# Substitutions in a minibinder against a bacterial WLM domain-containing protein

The target is a bacterial WLM domain-containing protein, or possibly one domain of it.

Target sequence: MDRETVRALVERLNRDAAQIAARFGLSYHSIEAERPRVRRRYGVCYADGRIRIRLRHNATGEPLKYSSLVNTLCHELAHLKHFNHGERFKAFYLRLLEYARREGLYQPSRRVPGSSAPTRSAGTPPRLDRTSRPEQLTLFG

Starting binder sequence: SKEEEEEIKRLLRELNRLIDMYIETNDVEELKKIVERMKRLLKILRKIVEKSEKYPKVKKRLRLIQYMVDDMEEQVEEE

Folding the sequences together gives this model.
Amino acid sequence: MDRETVRALVERLNRDAAQIAARFGLSYHSIEAERPRVRRRYGVCYADGRIRIRLRHNATGEPLKYSSLVNTLCHELAHLKHFNHGERFKAFYLRLLEYARREGLYQPSRRVPGSSAPTRSAGTPPRLDRTSRPEQLTLFG
Amino acid sequence: SKEEEEEIKRLLRELNRLIDMYIETNDVEELKKIVERMKRLLKILRKIVEKSEKYPKVKKRLRLIQYMVDDMEEQVEEE
């Protein structure tokens, strides 16, 4: 993966992180590419707010899908508010990811069955789902 | 029915356990196993709740998790 590709990915991640952080009132120090020698983690958030994200496949050295990078980004941004992987972290991480999906930053696409026009974050109108009646059966409740 | 609601609760607890493991793991082989288990569980849960109007919040959350799991399955198959 060449330096121009790294630079472009980091710039895009920084733009998307800024949008997410502004929406949720988050503060961080920096978002950078993980060093190539670090292979055992996808991302890290240090206590001082430095975030690093692994950009490449371990096996091939090819760039990871951008949706995977945003998924990792949301995970590390959630650590700015919740240090441990408890229920509050899990809920917040998924809130960030859903926001990113609705804004078109996170475009998880398993498969586009023969479509020549890729499906974007369209299909369901984006909505904040905060005003629902209490449900006894919630995923985190 | 009460039996249906209790089954949904049990399956959601298992899915929550799998999401916890997903968040914690850094190992590709473990991630593959977790994703496979999540996919199977999501099929069962969606079948039960898909036609009901009683669980709109659960349905929305399951859609996001399905997107995430399908996307991650593609990622780990490449790695």
């Amino acid at each position: 993966m060449d330096r121009e590709t790294v630079r472009a990915l980091v710039e895009r991640l920084n733009r998307d992180a800024a949008q997410i952080a502004a929406r949720f009132g988050l503060s961080y120090h920096s978002i950078e590419a993980e060093r190539p020698r670090v292979r055992r983690r996808y991302g890290v958030c240090y206590a001082d707010g430095r975030i690093r994200i692994r950009l490449r496949h371990n096996a091939t050295g090819e760039p990871l899908k951008y949706s995977s990078l945003v998924n990792t980004l949301c995970h590390e941004l959630a650590h700015l508010k919740h240090f441990n992987h408890g229920e509050r972290f899990k809920a917040f991480y998924l809130r960030l990811l859903e926001y990113a999906r609705r804004e078109g930053l996170y475009q998880p696409s398993r498969r586009v069955p023969g479509s020549s026009a890729p499906t974007r974050s369209a299909g369901t109108p984006p909505r904040l789902d905060r005003t629902s009646r209490p449900e006894q059966l919630t995923l985190f409740g | 029915s009460k039996e249906e609601e209790e089954e949904i609760k049990r399956l959601l607890r298992e899915l929550n356990r799998l999401i916890d493991m997903y968040i914690e793991t850094n190992d590709v082989e473990e991630l593959k196993k977790i994703v496979e288990r999540m996919k199977r569980l999501l099929k069962i849960l969606r079948k039960i709740v898909e036609k009901s109007e009683k669980y709109p919040k659960v349905k929305k959350r399951l859609r996001l998790i399905q997107y995430m799991v399908d996307d991650m399955e593609e990622q780990v198959e490449e790695e």

Every structure and effect here comes from a computer model and its assessment of the interface, not from measurement.

## Mutant 1: Glu73→Arg

Glu73→Arg, in the binder's third helix, is predicted to leave binding about the same. The substitution reverses a charge, but neither side chain keeps a lasting contact with the target, which probably explains the tolerance. The starting design remains the baseline against which the next mutant is judged.

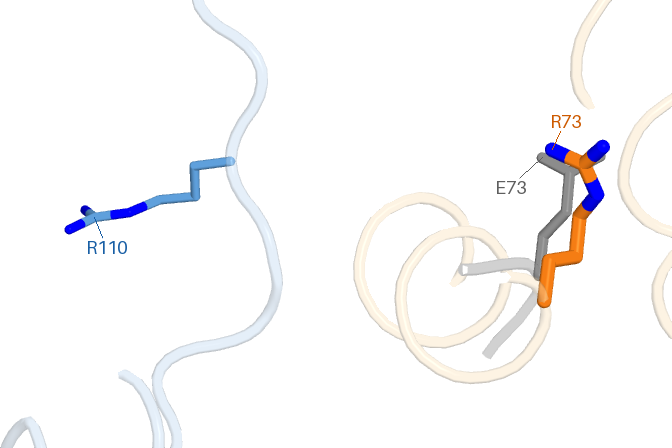
Binder Glu73→Arg, with the old side chain in gray, the new one in orange and target Arg110 in blue. Each close-up shows one of several predicted models, with close polar atoms joined by dashes; the text goes by what most predictions agree on, which may be fewer bonds.

## Mutant 2: Met72→Trp

Met72→Trp, also in helix 3, is predicted to strengthen binding greatly. The methionine only grazes target Asn71, while the tryptophan lightly brushes both Asn71 and Tyr93. Elsewhere, binder Leu12 reaches target Leu139, binder Leu31 meets target Arg41, and binder Asn16 gains a hydrogen bond to target Glu87. Some contacts disappear, including the hydrogen bond from binder Tyr22 to target Asn71.

The tryptophan's own contacts seem too light to explain so large a gain. Its broad, rigid ring may instead help the helices settle against the target. Trp72 is carried forward in the new baseline.

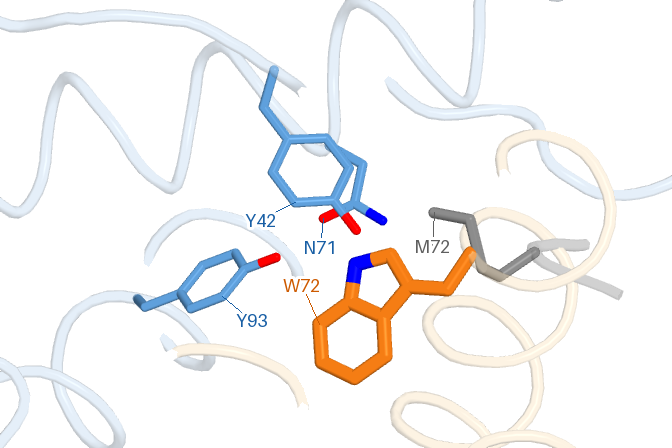
Binder Met72→Trp beside target Tyr42, Asn71 and Tyr93.

## Mutant 3: Leu31→Ile

With Leu31→Ile in helix 2, predicted binding weakens sharply. The leucine rests against target Arg41, whereas the isoleucine meets target Arg127 in a repositioned complex. Binder Asn16 also loses its hydrogen bonds to target Glu87 and Lys90. Isoleucine is the same size as leucine but branches closer to the backbone, so shape may matter here. The baseline keeps Leu31.

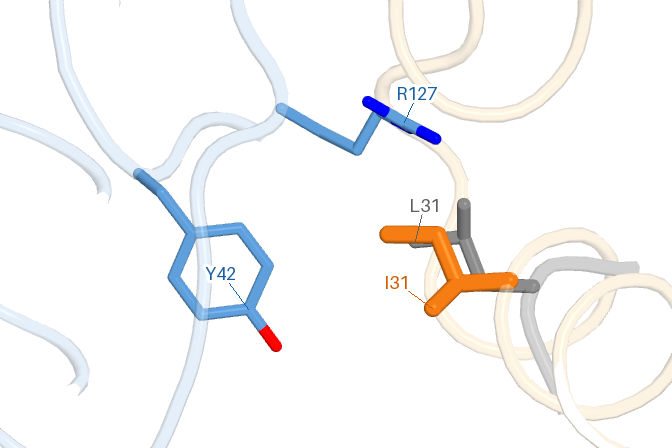
Binder Leu31→Ile with target Tyr42 and Arg127, the old binder overlaid on the new pose.

## Mutant 4: Asp71→Asn

The helix 3 substitution Asp71→Asn is predicted to weaken binding greatly. In the baseline, the binder's aspartate hydrogen-bonds to target Ser67, Asn71 and Tyr106. The mutant cannot be placed reliably on the target, so its contacts are unknown. Asparagine removes the charge and exchanges an accepting oxygen for a donating amide nitrogen, which may suit this cluster of donors poorly. The aspartate stays.

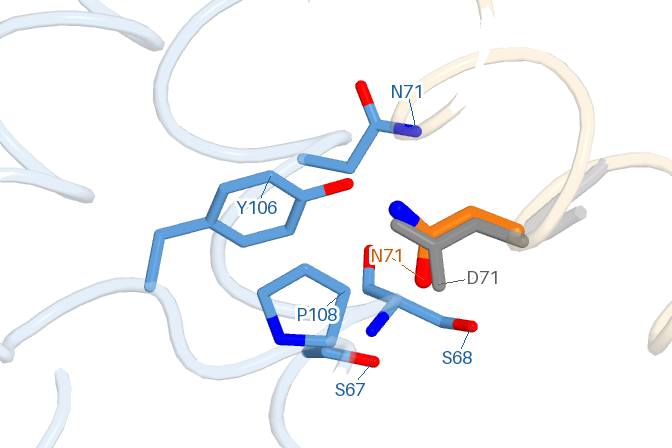
Binder Asp71→Asn overlaid on the earlier pose, with target Ser67, Ser68, Asn71 and Tyr106.

## Mutant 5: Leu15→Trp

Leu15→Trp, in helix 1, brings a large drop in predicted binding. The leucine makes a hydrophobic contact with target Leu139, and with tryptophan no dependable arrangement of the complex emerges. A plausible reading is that the ring is too bulky for a spot where two aliphatic side chains meet. The substitution is dropped.

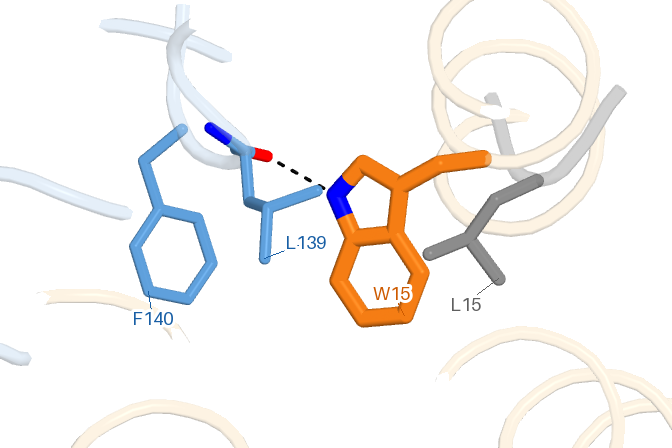
Binder Leu15→Trp near target Leu139 and Phe140.

## Mutant 6: Glu78→Val

Glu78→Val, in the binder's C-terminal tail, makes no appreciable difference to predicted binding. Valine lies against target His57, as glutamate does, so this contact apparently does not need a negative charge. The baseline is unchanged.

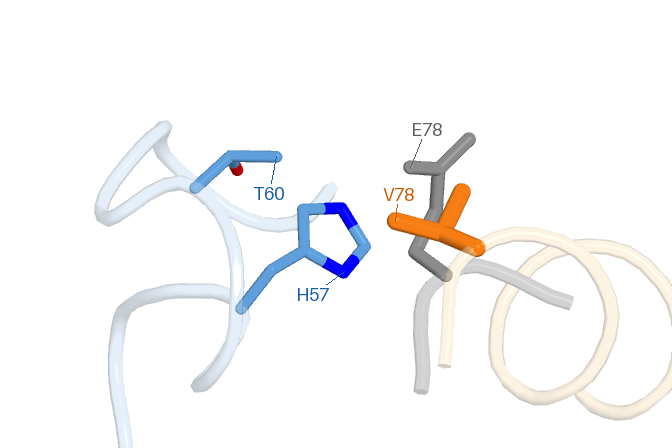
Binder Glu78→Val with target His57 and Thr60.

## Mutant 7: Glu5→Asn

Near the start of helix 1, Glu5→Asn is predicted to weaken binding severely. The glutamate only skims target Leu137, and the mutant's position on the target is uncertain, so the contacts do not explain the loss. Asparagine favors helices less than glutamate does and might loosen this end of the binder. Glu5 is retained.

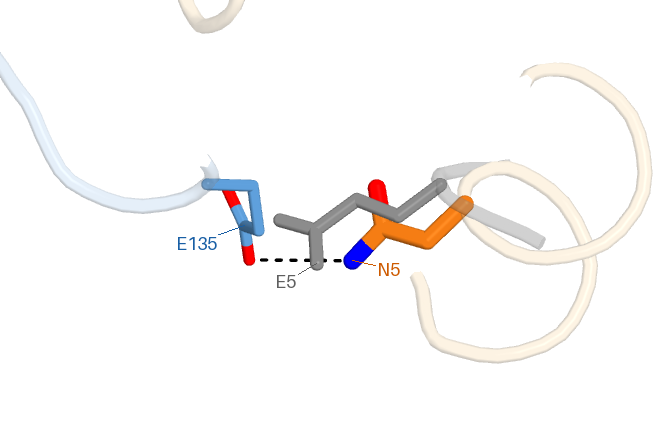
Binder Glu5→Asn and target Glu135.

## Mutant 8: Lys9→Arg

Lys9→Arg keeps a positive charge in helix 1 and is predicted to weaken binding greatly. Both side chains lean on target Leu137. The differences lie elsewhere: binder Leu31 leaves target Arg41 and binder Lys57 leaves target Glu135, while binder Asp20 and Glu24 gain packing against target Lys90 and His85, respectively. These changes offer no clear reason for so large an effect. The baseline keeps its lysine.

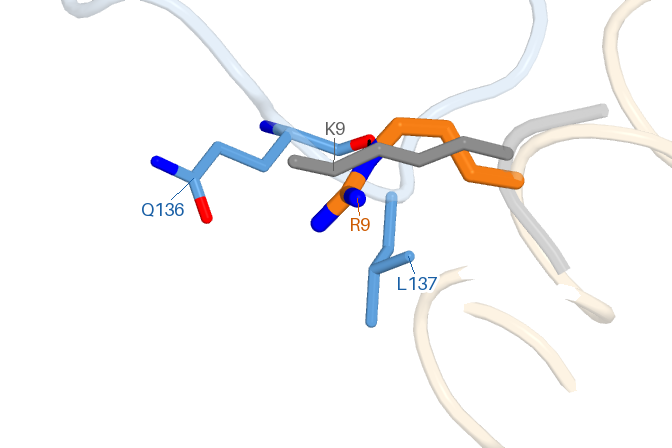
Binder Lys9→Arg alongside target Gln136 and Leu137.

## Mutant 9: Ile19→Leu

After Ile19→Leu in helix 1, modelled binding is much weaker. The isoleucine sits against the ring of target Phe140, but the leucine makes only a glancing contact with target Lys90. The binder moves, gaining a salt bridge from its Asp71 to target Lys65 and losing the hydrogen bonds from its Asn16 to target Glu87 and Lys90. Isoleucine's fit against the ring may help hold helix 1 in place, and Ile19 stays.

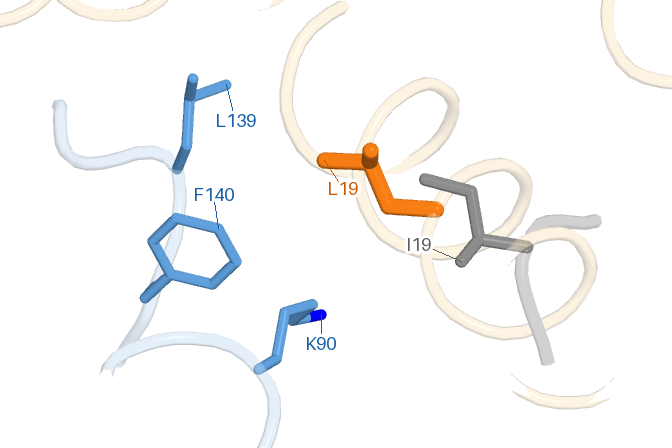
Binder Ile19→Leu among target Lys90, Leu139 and Phe140.

## Mutant 10: Asp71→Leu

Asp71→Leu in helix 3 weakens predicted binding by a wide margin. Leucine has a branched outline like aspartate's, but its side chain cannot hydrogen-bond to target Ser67, Asn71 or Tyr106. The modelled complex is too uncertain to show new contacts, though leaving these polar groups without a partner is a likely cost. The baseline stands.

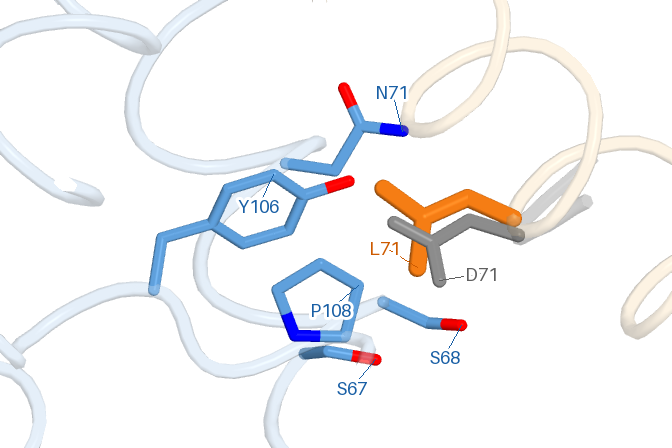
Binder Asp71→Leu superimposed on the earlier pose, with target Ser67, Ser68, Asn71 and Tyr106.

## Mutant 11: Asp71→Tyr

At the same binder position, Asp71→Tyr is predicted to weaken binding greatly, and the mutant finds no trustworthy placement. Tyrosine can form hydrogen bonds, but its neutral hydroxyl sits at the far end of a large ring. It probably overshoots the target groups that the short aspartate reaches. It is not adopted.

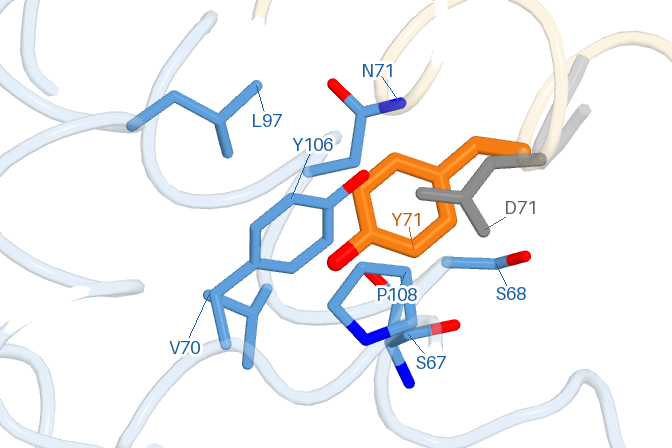
Binder Asp71→Tyr overlaid on the earlier pose, with target Ser67, Val70, Asn71, Leu97 and Tyr106.

## Mutant 12: Ile23→Leu

Ile23→Leu, near the end of helix 1, is predicted to strengthen binding. Leucine preserves the contact with target His85 and adds one with target Lys90, whose long hydrocarbon stem can pair with a nonpolar side chain. In helix 3, binder Trp72 now rests fully against target Tyr93, and binder Gln75 gains a backbone-mediated hydrogen bond with target Tyr42.

Moving the branch point outward seems to improve the fit here, although the same exchange is costly at binder position 19. Leu23 joins Trp72 in the baseline.

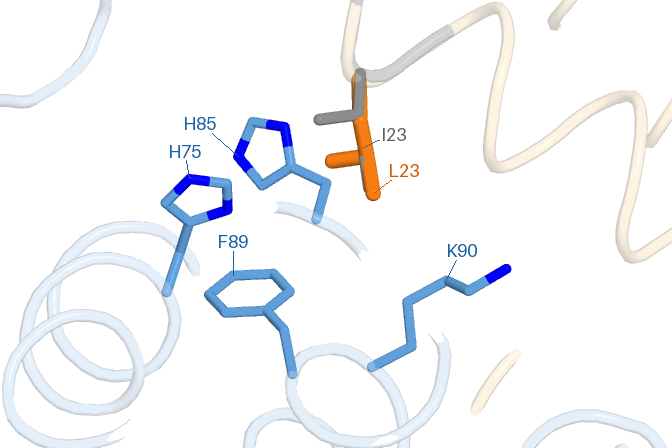
Binder Ile23→Leu with target His75, His85, Phe89 and Lys90.

## Mutant 13: Asp71→Asn

Made on the updated baseline, Asp71→Asn is again predicted to weaken binding greatly. The binder's new asparagine keeps the hydrogen bond to target Tyr106 but loses those to target Ser67 and Asn71. The binder also sits differently, with its Leu15 parted from target Leu139 and its Asn16 no longer bonded to target Glu87 and Lys90. An amide apparently sustains only part of the carboxylate's network, so Asp71 remains.

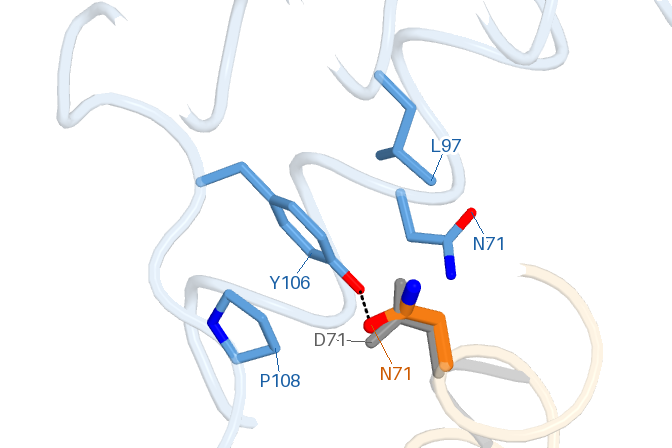
Binder Asp71→Asn with target Asn71, Leu97, Tyr106 and Pro108, the old binder overlaid on the new pose.

## Mutant 14: Glu74→Asp

Glu74→Asp shortens an acidic side chain in helix 3, and predicted binding holds steady. The aspartate still touches target Lys65 but lacks the glutamate's salt bridge to it. That ion pair seems to contribute little, perhaps because water competes for both charges. The baseline keeps Glu74.

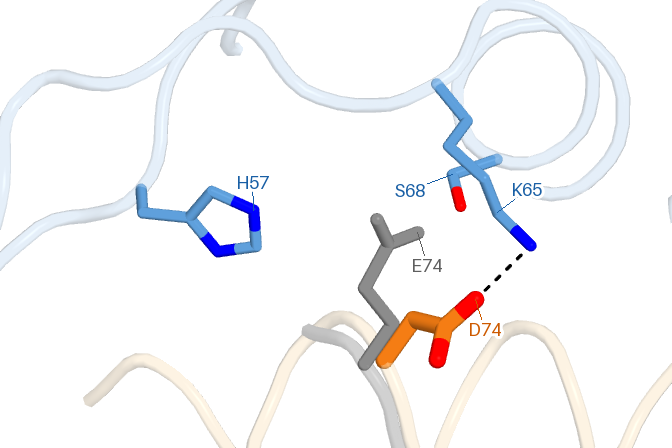
Binder Glu74→Asp near target His57, Lys65 and Ser68.

## Mutant 15: Lys57→Arg

Lys57→Arg, early in helix 3, leaves predicted binding essentially unchanged. The lysine has no persistent partner, whereas the arginine lies along target Pro134 and Glu135 and makes a backbone-mediated hydrogen bond with the latter. Added contacts need not bring a net gain, possibly because this target loop is flexible. The substitution is not carried forward.

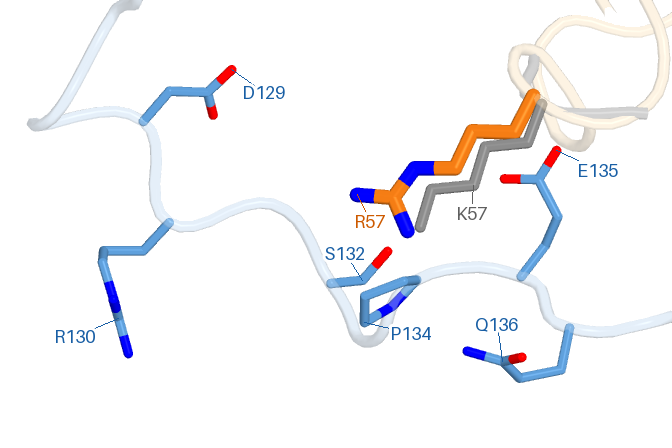
Binder Lys57→Arg with target residues including Pro134, Glu135 and Gln136.

## Mutant 16: Asp71→Ser

With Asp71→Ser in helix 3, binding is predicted to weaken sharply. Serine hydrogen-bonds to target Asn71, but the aspartate's links to target Ser67 and Tyr106 are gone. The binder changes position, and its Leu12 and Leu15 both lose target Leu139. Together with asparagine, leucine and tyrosine, serine suggests that neither polarity nor shape is enough, and that the site prefers a compact carboxylate. Asp71 is kept.

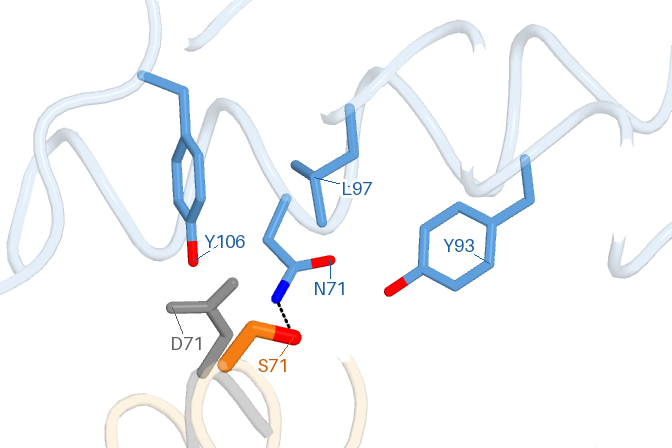
Binder Asp71→Ser with target Asn71, Tyr93, Leu97 and Tyr106, the old binder superimposed on the new pose.

## Mutant 17: Glu7→Arg

The charge reversal Glu7→Arg in helix 1 has no notable effect on predicted binding. Neither residue engages the target consistently, so the side chain probably faces solvent. The baseline does not change.

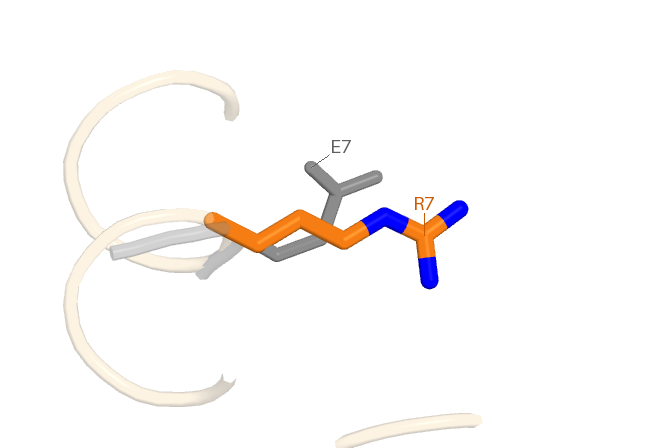
Binder Glu7→Arg, with no target residue near enough to be drawn.

## Mutant 18: Glu78→Leu

Glu78→Leu, in the tail, is predicted to bind about as well as the baseline. Leucine stays against target His57 but gives up the glutamate's hydrogen bond to it, while binder Glu79 gains one to target Asn58. As with valine, a nonpolar contact appears sufficient at this position. The substitution is not retained.

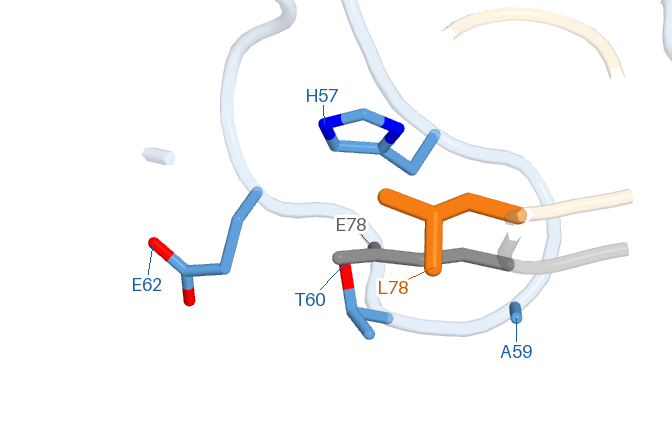
Binder Glu78→Leu beside target His57, Ala59, Thr60 and Glu62.

## The final design

The best design is mutant 12, which carries Met72→Trp and Ile23→Leu. It is predicted to bind far more strongly than the starting design, and its interface is modelled with confidence.

Final binder sequence: SKEEEEEIKRLLRELNRLIDMYLETNDVEELKKIVERMKRLLKILRKIVEKSEKYPKVKKRLRLIQYMVDDWEEQVEEE

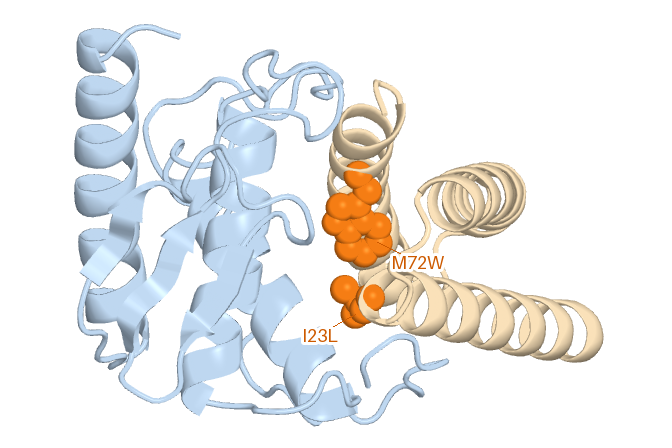
The final complex, with the target in pale blue, the binder in pale orange and the substituted Leu23 and Trp72 side chains as orange spheres.

## What this target wants from a binder

Along helix 1, the predictions favor aliphatic side chains of particular shapes. Binder Ile8, Leu12, Leu15 and Ile19 cover the target's C-terminal Leu137, Leu139 and Phe140, and a leucine at binder position 23 fits against target His85 and Lys90. Beside them, binder Asn16 hydrogen-bonds to target Glu87 and Lys90. Those bonds vanish in several mutants with weaker predicted binding, although Asn16 itself is never varied.

On helix 3, the predictions favor aspartate at binder position 71, facing target Ser67, Asn71 and Tyr106, and tryptophan at binder position 72, against target Tyr93. Binder Leu64, Ile65 and Met68, also untested, supply a hydrophobic surface for target Tyr93, Leu94 and Leu97. Binder positions 7, 57, 73, 74 and 78 tolerate the substitutions tried, without benefit.

The predictions argue against replacing binder Asp71, putting a bulky ring at position 15 or placing asparagine at position 5. They also disfavor the seemingly conservative Lys9→Arg, Ile19→Leu and Leu31→Ile. What they favor overall is a closely fitted hydrophobic face, with a short carboxylate set among the target's hydrogen-bond donors.